# Reading the interface of a minibinder for CheW

We begin with a helical minibinder of 89 residues, set against the chemotaxis protein CheW from Criibacterium bergeronii.

Target: MNDKTCIVFRIGSQKFCVDIEKVKEVSAGKDSIYVPGSPEYIIGVINLRGSIVPIINLAKKLKINSDVTNAQHPIIVTEMDELQLGFSVDDVVGIIHVKEEEFSQTPSILHVRSNFLDGVIRRDEEMIILLDLDKTMSDIELEQVRTLQEEQSVL

Starting binder: MSKELEERKQIVLELLREIEKERKPEMDELFKYVSKISPSFRLKAFLVQFVFSDEQYKILKNSGVSDKDFKKLLVKAFDELYEEYKKEQ

Modelled complex:
């Protein structure tokens, strides 16, 4: 795990990060369009340069109470199996360069429900949770998102 | 802590004991991890929630307790079990 560069973001008062190599881009706040009948973890969709990108409520996936009073929230865009997904977060804080000694991998008992929790990065006086966004979505959920994207792309 | 909250904490604690009984090596790994990183209250509450299955978590969360009190129950129950673990080492 040498020379990992991570994008740091916040949900509530907790900082998280993801490997920058897994991020296609960060989109500053955009108004999403709600899709009636979508699963509760989907906020809506955005038009990103002609592509319809479903937006996932990351706070809900992480079971964190977040003030989602709708303000424009930054979106971390990823790609999973050629499907573009956006993850809504409360704020994008910056970029860090993570050293192996700063990282403590999460124990296996947490992986039953949270295999997306890679570990904790100890940095100065704060702890930042490293996530693998690829693992936040089940195959069933990815299919729901794909179906929603296909249906909205006809519009 | 109110008597109702104490009773809720005992329910959480009992479930953690059942999980520990079934998965002792994995729970010991978690206890060692907590000792290593010395998490804040907030981080500990966040991590401990993932010990439970989704169904277990929903049942525990939907007990009519506020989110703040629920996090308090999680941490208190976990800390009680963690203190027992430390005494046995």
């Amino acid at each position: 795990m040498n020379d990992k560069t991570c994008i740091v973001f916040r949900i509530g008062s907790q900082k998280f990060c993801v490997d920058i190599e897994k991020v296609k881009e960060v989109s500053a706040g955009k108004d999403s369009i709600y899709v009636p009948g979508s699963p509760e973890y989907i906020i809506g969709v955005i038009n990103l340069r002609g592509s319809i990108v479903p937006i996932i409520n990351l706070a809900k996936k992480l079971k964190i109470n977040s003030d989602v009073t709708n303000a424009q929230h930054p979106i971390i865009v990823t790609e999973m199996d050629e499907l573009q997904l956006g993850f809504s977060v409360d704020d994008v804080v910056g970029i860090i360069h993570v050293k192996e000694e700063e990282f403590s991998q999460t124990p296996s008992i947490l992986h039953v429900r949270s295999n997306f929790l890679d570990g904790v990065i100890r940095r100065d006086e704060e702890m930042i949770i490293l996530l693998d966004l690829d693992k936040t979505m089940s195959d069933i959920e990815l299919e729901q998102v794909r179906t929603l994207q296909e249906e909205q792309s006809v519009l | 802590m109110s008597k109702e909250l104490e009773e809720r904490k005992q329910i959480v604690l009992e479930l953690l004991r059942e999980i520990e009984k079934e998965r002792k090596p994995e729970m010991d790994e978690l206890f060692k991890y907590v000792s290593k990183i010395s998490p804040s209250f907030r981080l500990k509450a966040f991590l401990v929630q993932f010990v439970f299955s989704d169904e277990q978590y929903k049942i525990l969360k939907n007990s009519g307790v506020s989110d703040k009190d629920f996090k308090k129950l999680l941490v208190k129950a976990f800390d009680e079990l963690y203190e027992e673990y430390k005494k046995e080492q």

The binder's helix 2 lies along the target's S104 to I109. From helix 3, L43, F46 and F50 meet a largely hydrophobic surface that includes target F16, L117 and I129. All structures and binding outcomes here are computed, and none has been checked by measurement.

## E29K/F50K

Problem: How does E29K/F50K affect recognition of the target?

Solution: Predicted recognition suffers badly. Binder E29 originally hydrogen-bonds to target S108, while F50 rests against S114, F116 and L117. The mutant cannot be placed reliably. A charge on that greasy patch is plausibly costly, but either change could be responsible.

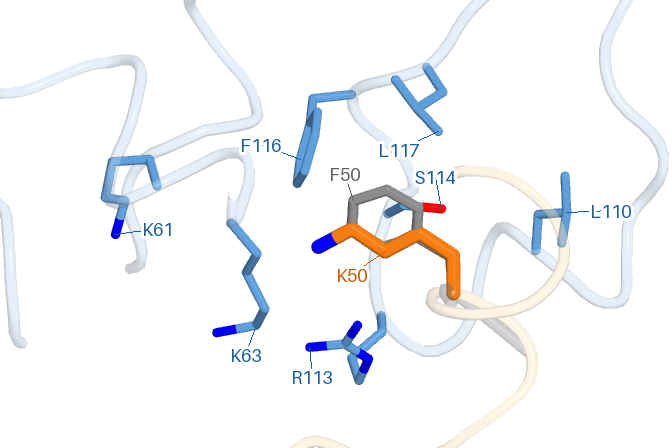
F50K overlaid on the earlier pose near target F116 and L117, with the old side chain gray, the new one orange and target residues blue. In every panel, a dashed line is a polar contact in that particular model; the description keeps to bonds found in a majority of the models.

## E29G/F52R

Problem: Does E29G/F52R reduce binding?

Solution: Yes, the predicted drop is large, with no dependable pose. Glycine removes the side chain that reaches target S108 and may loosen helix 2. Arginine replaces a loop phenylalanine that grazes target R113, possibly bringing like charges together.

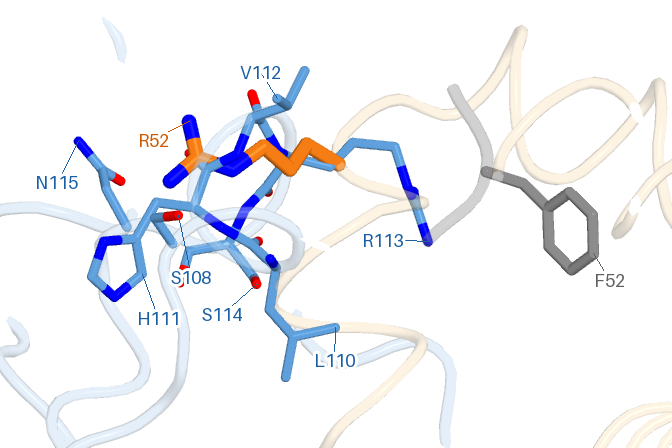
F52R overlaid on the earlier pose near target R113.

## E29F/F50L

Problem: Evaluate E29F/F50L: better binder, worse binder, or equivalent?

Solution: A far worse binder, by prediction, and again its placement is uncertain. Phenylalanine cannot supply E29's side-chain hydrogen bond to target S108, and leucine offers F116 and L117 less surface than F50 does.

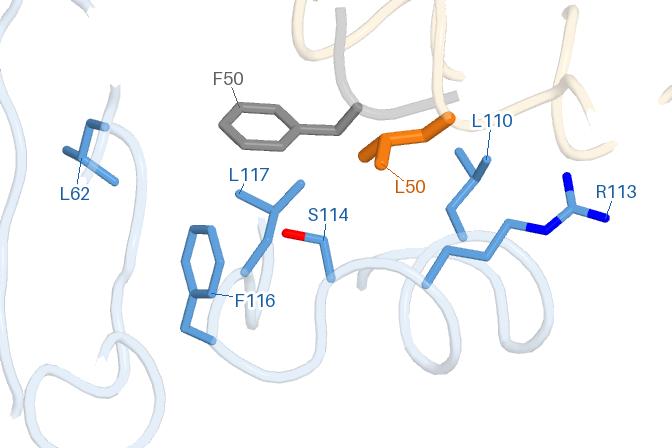
F50L near target S114, F116 and L117.

## I37V/D54E

Problem: Would I37V/D54E hurt how this binder sticks?

Solution: Yes, it is predicted to hurt. Binder V37 keeps the backbone hydrogen bond to target R122 and adds contact with M127. D54 skims target K63 and R113, whereas E54 skims only R113. These small shifts do not explain the loss.

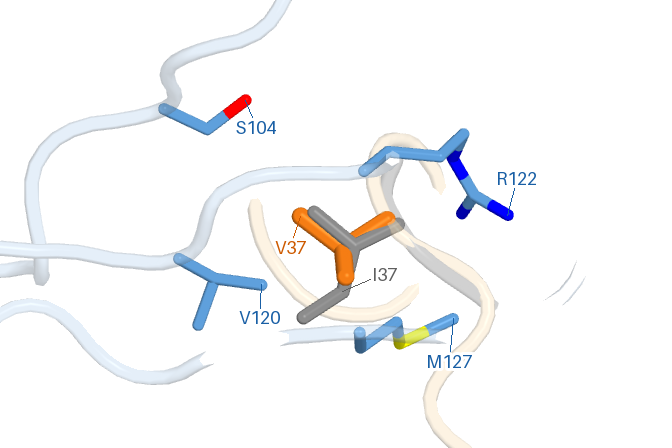
I37V near target V120, R122 and M127.

## Q49K/V51I

Problem: Plainly, does Q49K/V51I help or harm binding?

Solution: It helps in the prediction. Both original helix 3 residues hardly reach the target. Now K49 lies against target K63 and hydrogen-bonds to its backbone, and I51 makes a backbone hydrogen bond to R113. Binder F46 and F50 also gain target L62, suggesting a better-seated helix, although binder R23 now sits near the similarly charged R113. Both changes are carried forward as the running best.

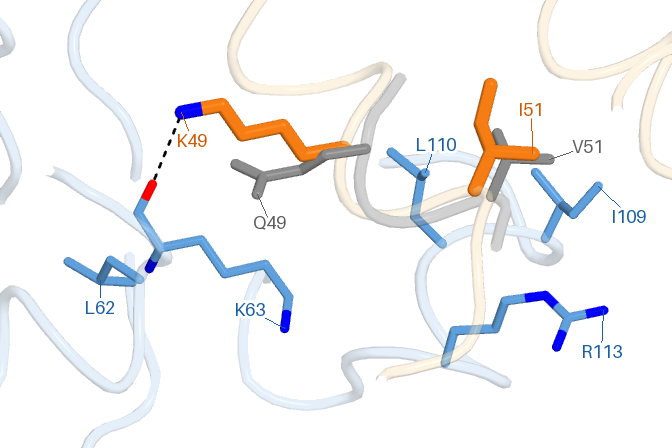
Q49K and V51I near target K63 and R113.

## R23F/Y33F

Problem: What does R23F/Y33F do to recognition?

Solution: Predicted recognition improves. In the binder's loop, F23 only brushes target I109 and R113, but removes the positive charge beside R113. On helix 2, F33 gives up tyrosine's hydrogen bond to the target's S104 backbone and trades contact with Q105 for V120. Less repulsion and more hydrophobic contact may both contribute. The pair joins the running best.

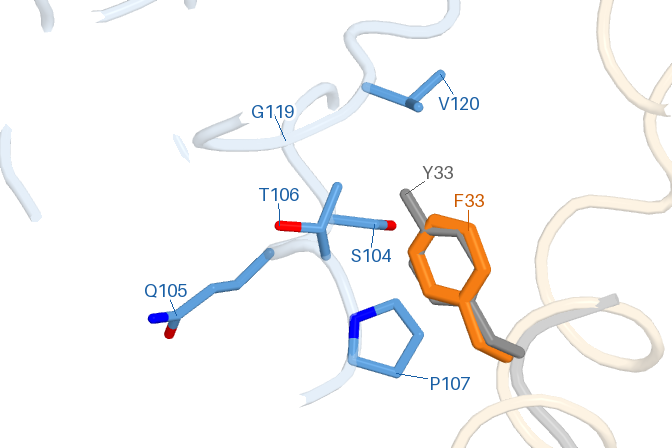
Y33F near target S104, P107 and V120.

## F50N/K71Q

Problem: Does F50N/K71Q reduce binding?

Solution: Yes, it reduces predicted binding. N50 gains hydrogen bonds to target S114 but loses the ring's contacts with L62 and K63, and binder F46 loses L62 too. Binder position 71 stays clear of the target, so lost packing at 50 is the likelier cause.

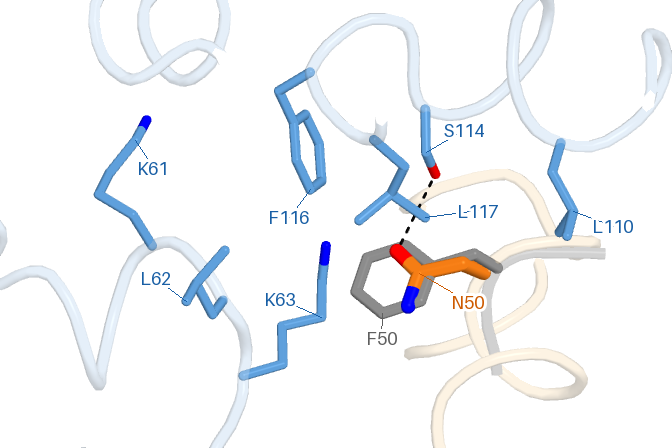
F50N near target L62, K63 and S114.

## I37F/F50N

Problem: Is I37F/F50N better, worse, or equivalent?

Solution: It is modelled as far worse. N50 makes the same trade as before. F37 leaves target V120 and meets S104 and M127, while binder F33 loses S104. The steeper decline suggests that the bulky ring at 37 disturbs helix 2.

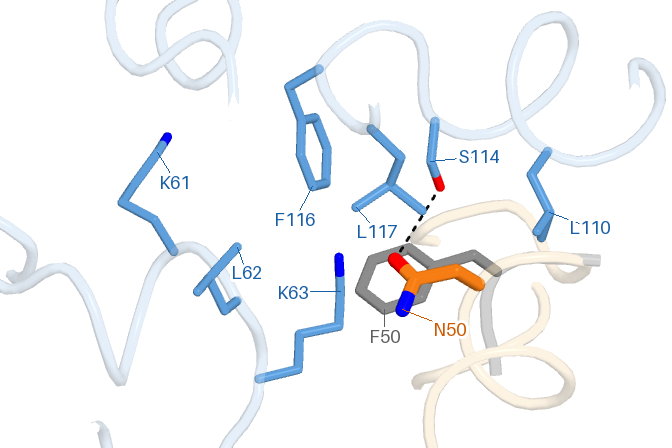
F50N near target S114 and L117.

## L30F/D67E

Problem: Would L30F/D67E hurt binding?

Solution: No, the prediction shows no real effect. Binder F30 touches target P107, I109 and L110 just as leucine does, so this spot seems to accept either hydrophobic shape. E67 loses aspartate's hydrogen bond to target N65, and binder L47 loses L110, while F50 gains F116. The running best stands.

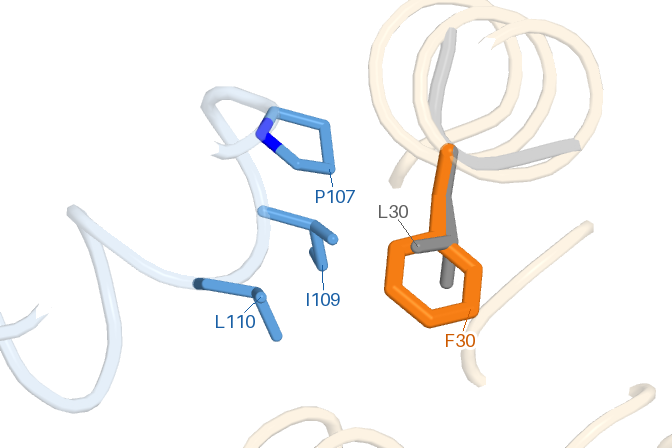
L30F near target P107, I109 and L110.

## E29N/Q56E

Problem: Does E29N/Q56E help or harm?

Solution: It harms predicted binding. Binder E29 hydrogen-bonds to both the backbone and side chain of target S108; the shorter N29 keeps only the backbone bond and leaves P107. E56 turns a glancing contact with target R113 into a salt bridge, apparently too little to compensate.

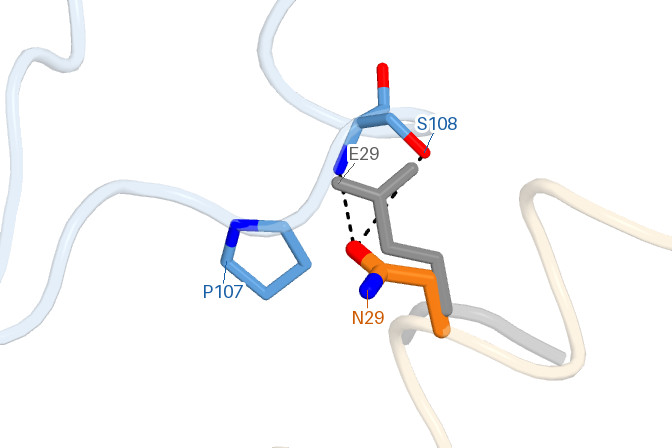
E29N beside target P107 and S108.

## R42I/F46I

Problem: How does recognition respond to R42I/F46I?

Solution: It suffers greatly in the model. Binder F46 spans target F16, L62, I64, L117 and I129, but I46 reaches only Q14 and I129. I42 also retains little of arginine's contact with target S13. The smaller side chain at 46 probably leaves a hydrophobic pocket underfilled.

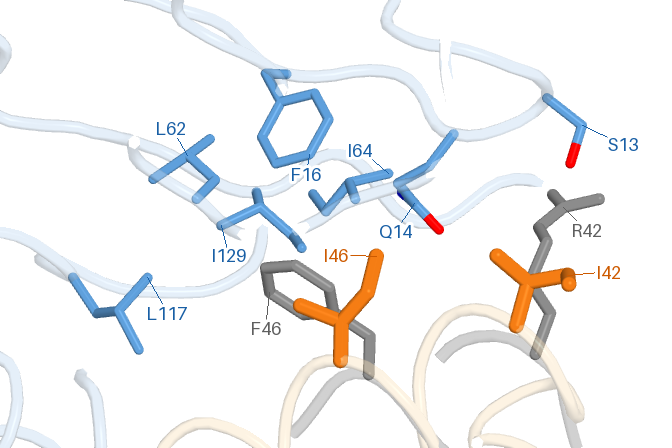
R42I and F46I near target S13, F16 and I129.

## R8F/F50N

Problem: Does R8F/F50N reduce binding?

Solution: Yes, binding is expected to fall. Binder position 8, on helix 1, makes no lasting target contact in either form. N50 again exchanges L62 and K63 for hydrogen bonds to target S114, reinforcing the inference that these cannot replace the ring.

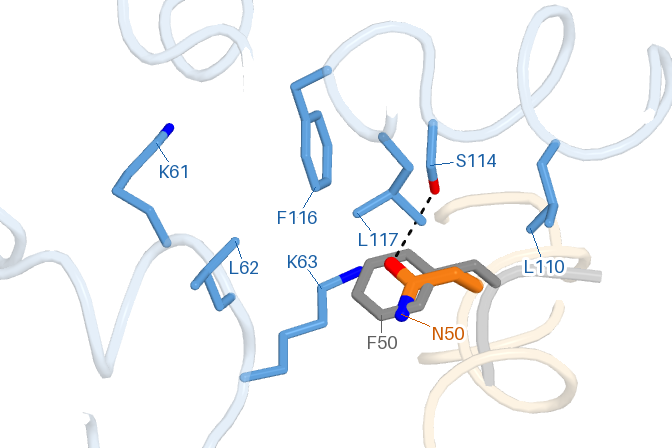
F50N near target L62, S114 and L117.

## L43K/Q56M

Problem: Evaluate L43K/Q56M: better, worse, or equivalent?

Solution: Much worse, as computed. Binder L43 nestles against target V120, M127 and I129. Lysine hydrogen-bonds to Q14 and the M127 backbone but abandons V120 and I129, probably a poor trade on a nonpolar surface. M56 loses only a faint contact with target R113.

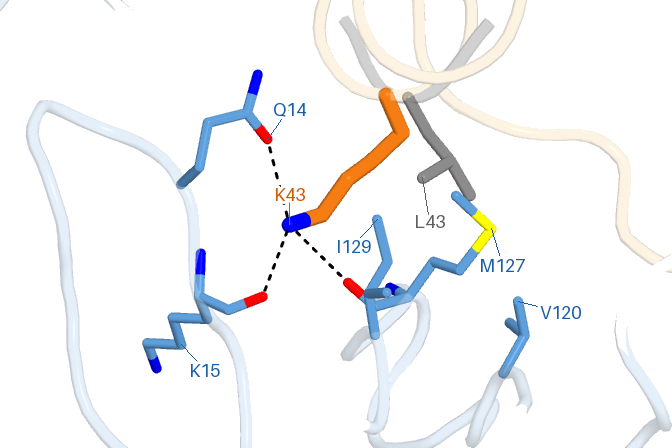
L43K near target Q14, M127 and I129.

## E26D/F46D

Problem: Would E26D/F46D hurt how the binder sticks?

Solution: Yes, it is predicted to hurt badly. The shorter D26 no longer reaches target I109. D46 forfeits all of the ring's hydrophobic partners and merely grazes target Q14, as one might expect of a small, charged residue at an oily pocket.

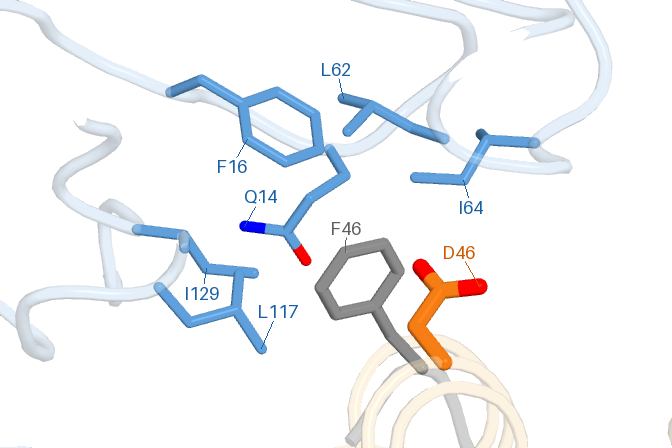
F46D near target Q14, F16 and L117.

## L47F/F52S

Problem: Does L47F/F52S help or harm?

Solution: It does serious harm in the prediction. Binder F47 still meets target L110, and S52 still skims R113, so their own contacts explain little. Elsewhere, binder F46 loses L62, F50 loses K63 and E29 loses its bond to the S108 backbone, hinting at a shifted fit.

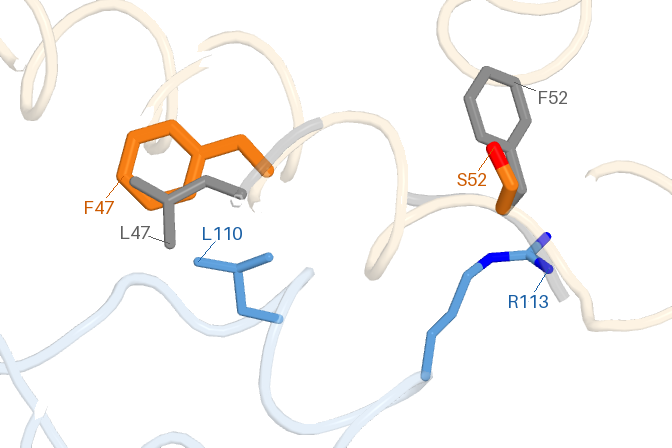
L47F and F52S near target L110 and R113.

## F50V/I51Q

Problem: What happens to recognition with F50V/I51Q?

Solution: Predicted recognition falls sharply, and no trustworthy pose emerges. Valine is probably too short to cover target L62, K63, S114 and L117 as F50 does. Glutamine replaces I51, whose backbone bonds to target R113, and may share the blame.

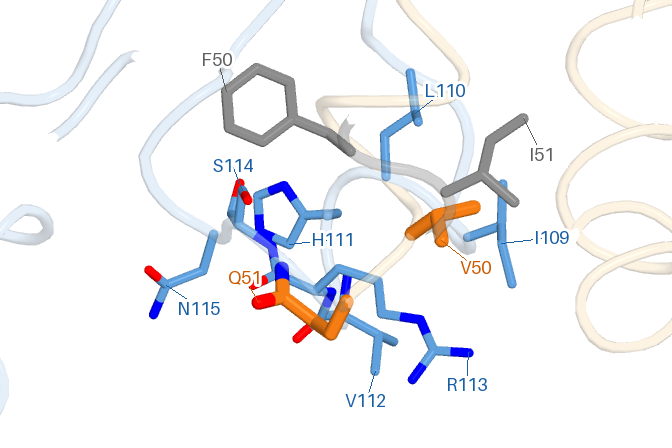
F50V and I51Q overlaid on the earlier pose near target R113 and S114.

## What CheW wants from a binder

The best design carries R23F/Y33F/Q49K/V51I. It is predicted to bind far better than the start, with a confidently modelled interface.

Final binder: MSKELEERKQIVLELLREIEKEFKPEMDELFKFVSKISPSFRLKAFLVKFIFSDEQYKILKNSGVSDKDFKKLLVKAFDELYEEYKKEQ

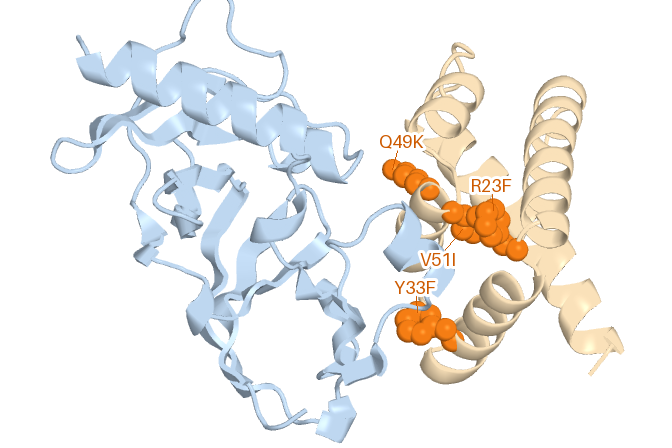
The final complex, with the target pale blue, the binder pale orange and changed side chains as orange spheres.

The predictions favor a hydrophobic core on binder helix 3: leucine at 43 against target V120, M127 and I129, phenylalanine at 46 against F16, I64 and L117, and phenylalanine at 50 against L62 and L117. On helix 2, they favor glutamate at 29 for target S108, leucine or phenylalanine at 30, and isoleucine at 37. Around this core, they favor K49 with I51, near target K63 and R113, and F23 with F33, which removes a positive charge beside R113 and adds contact with V120.

Because the changes come in pairs, individual roles remain inferences. Still, the predictions argue against shrinking the rings at 46 and 50, putting charges into the core, adding bulk at 37 or 47, or giving up hydrophobic packing for extra hydrogen bonds.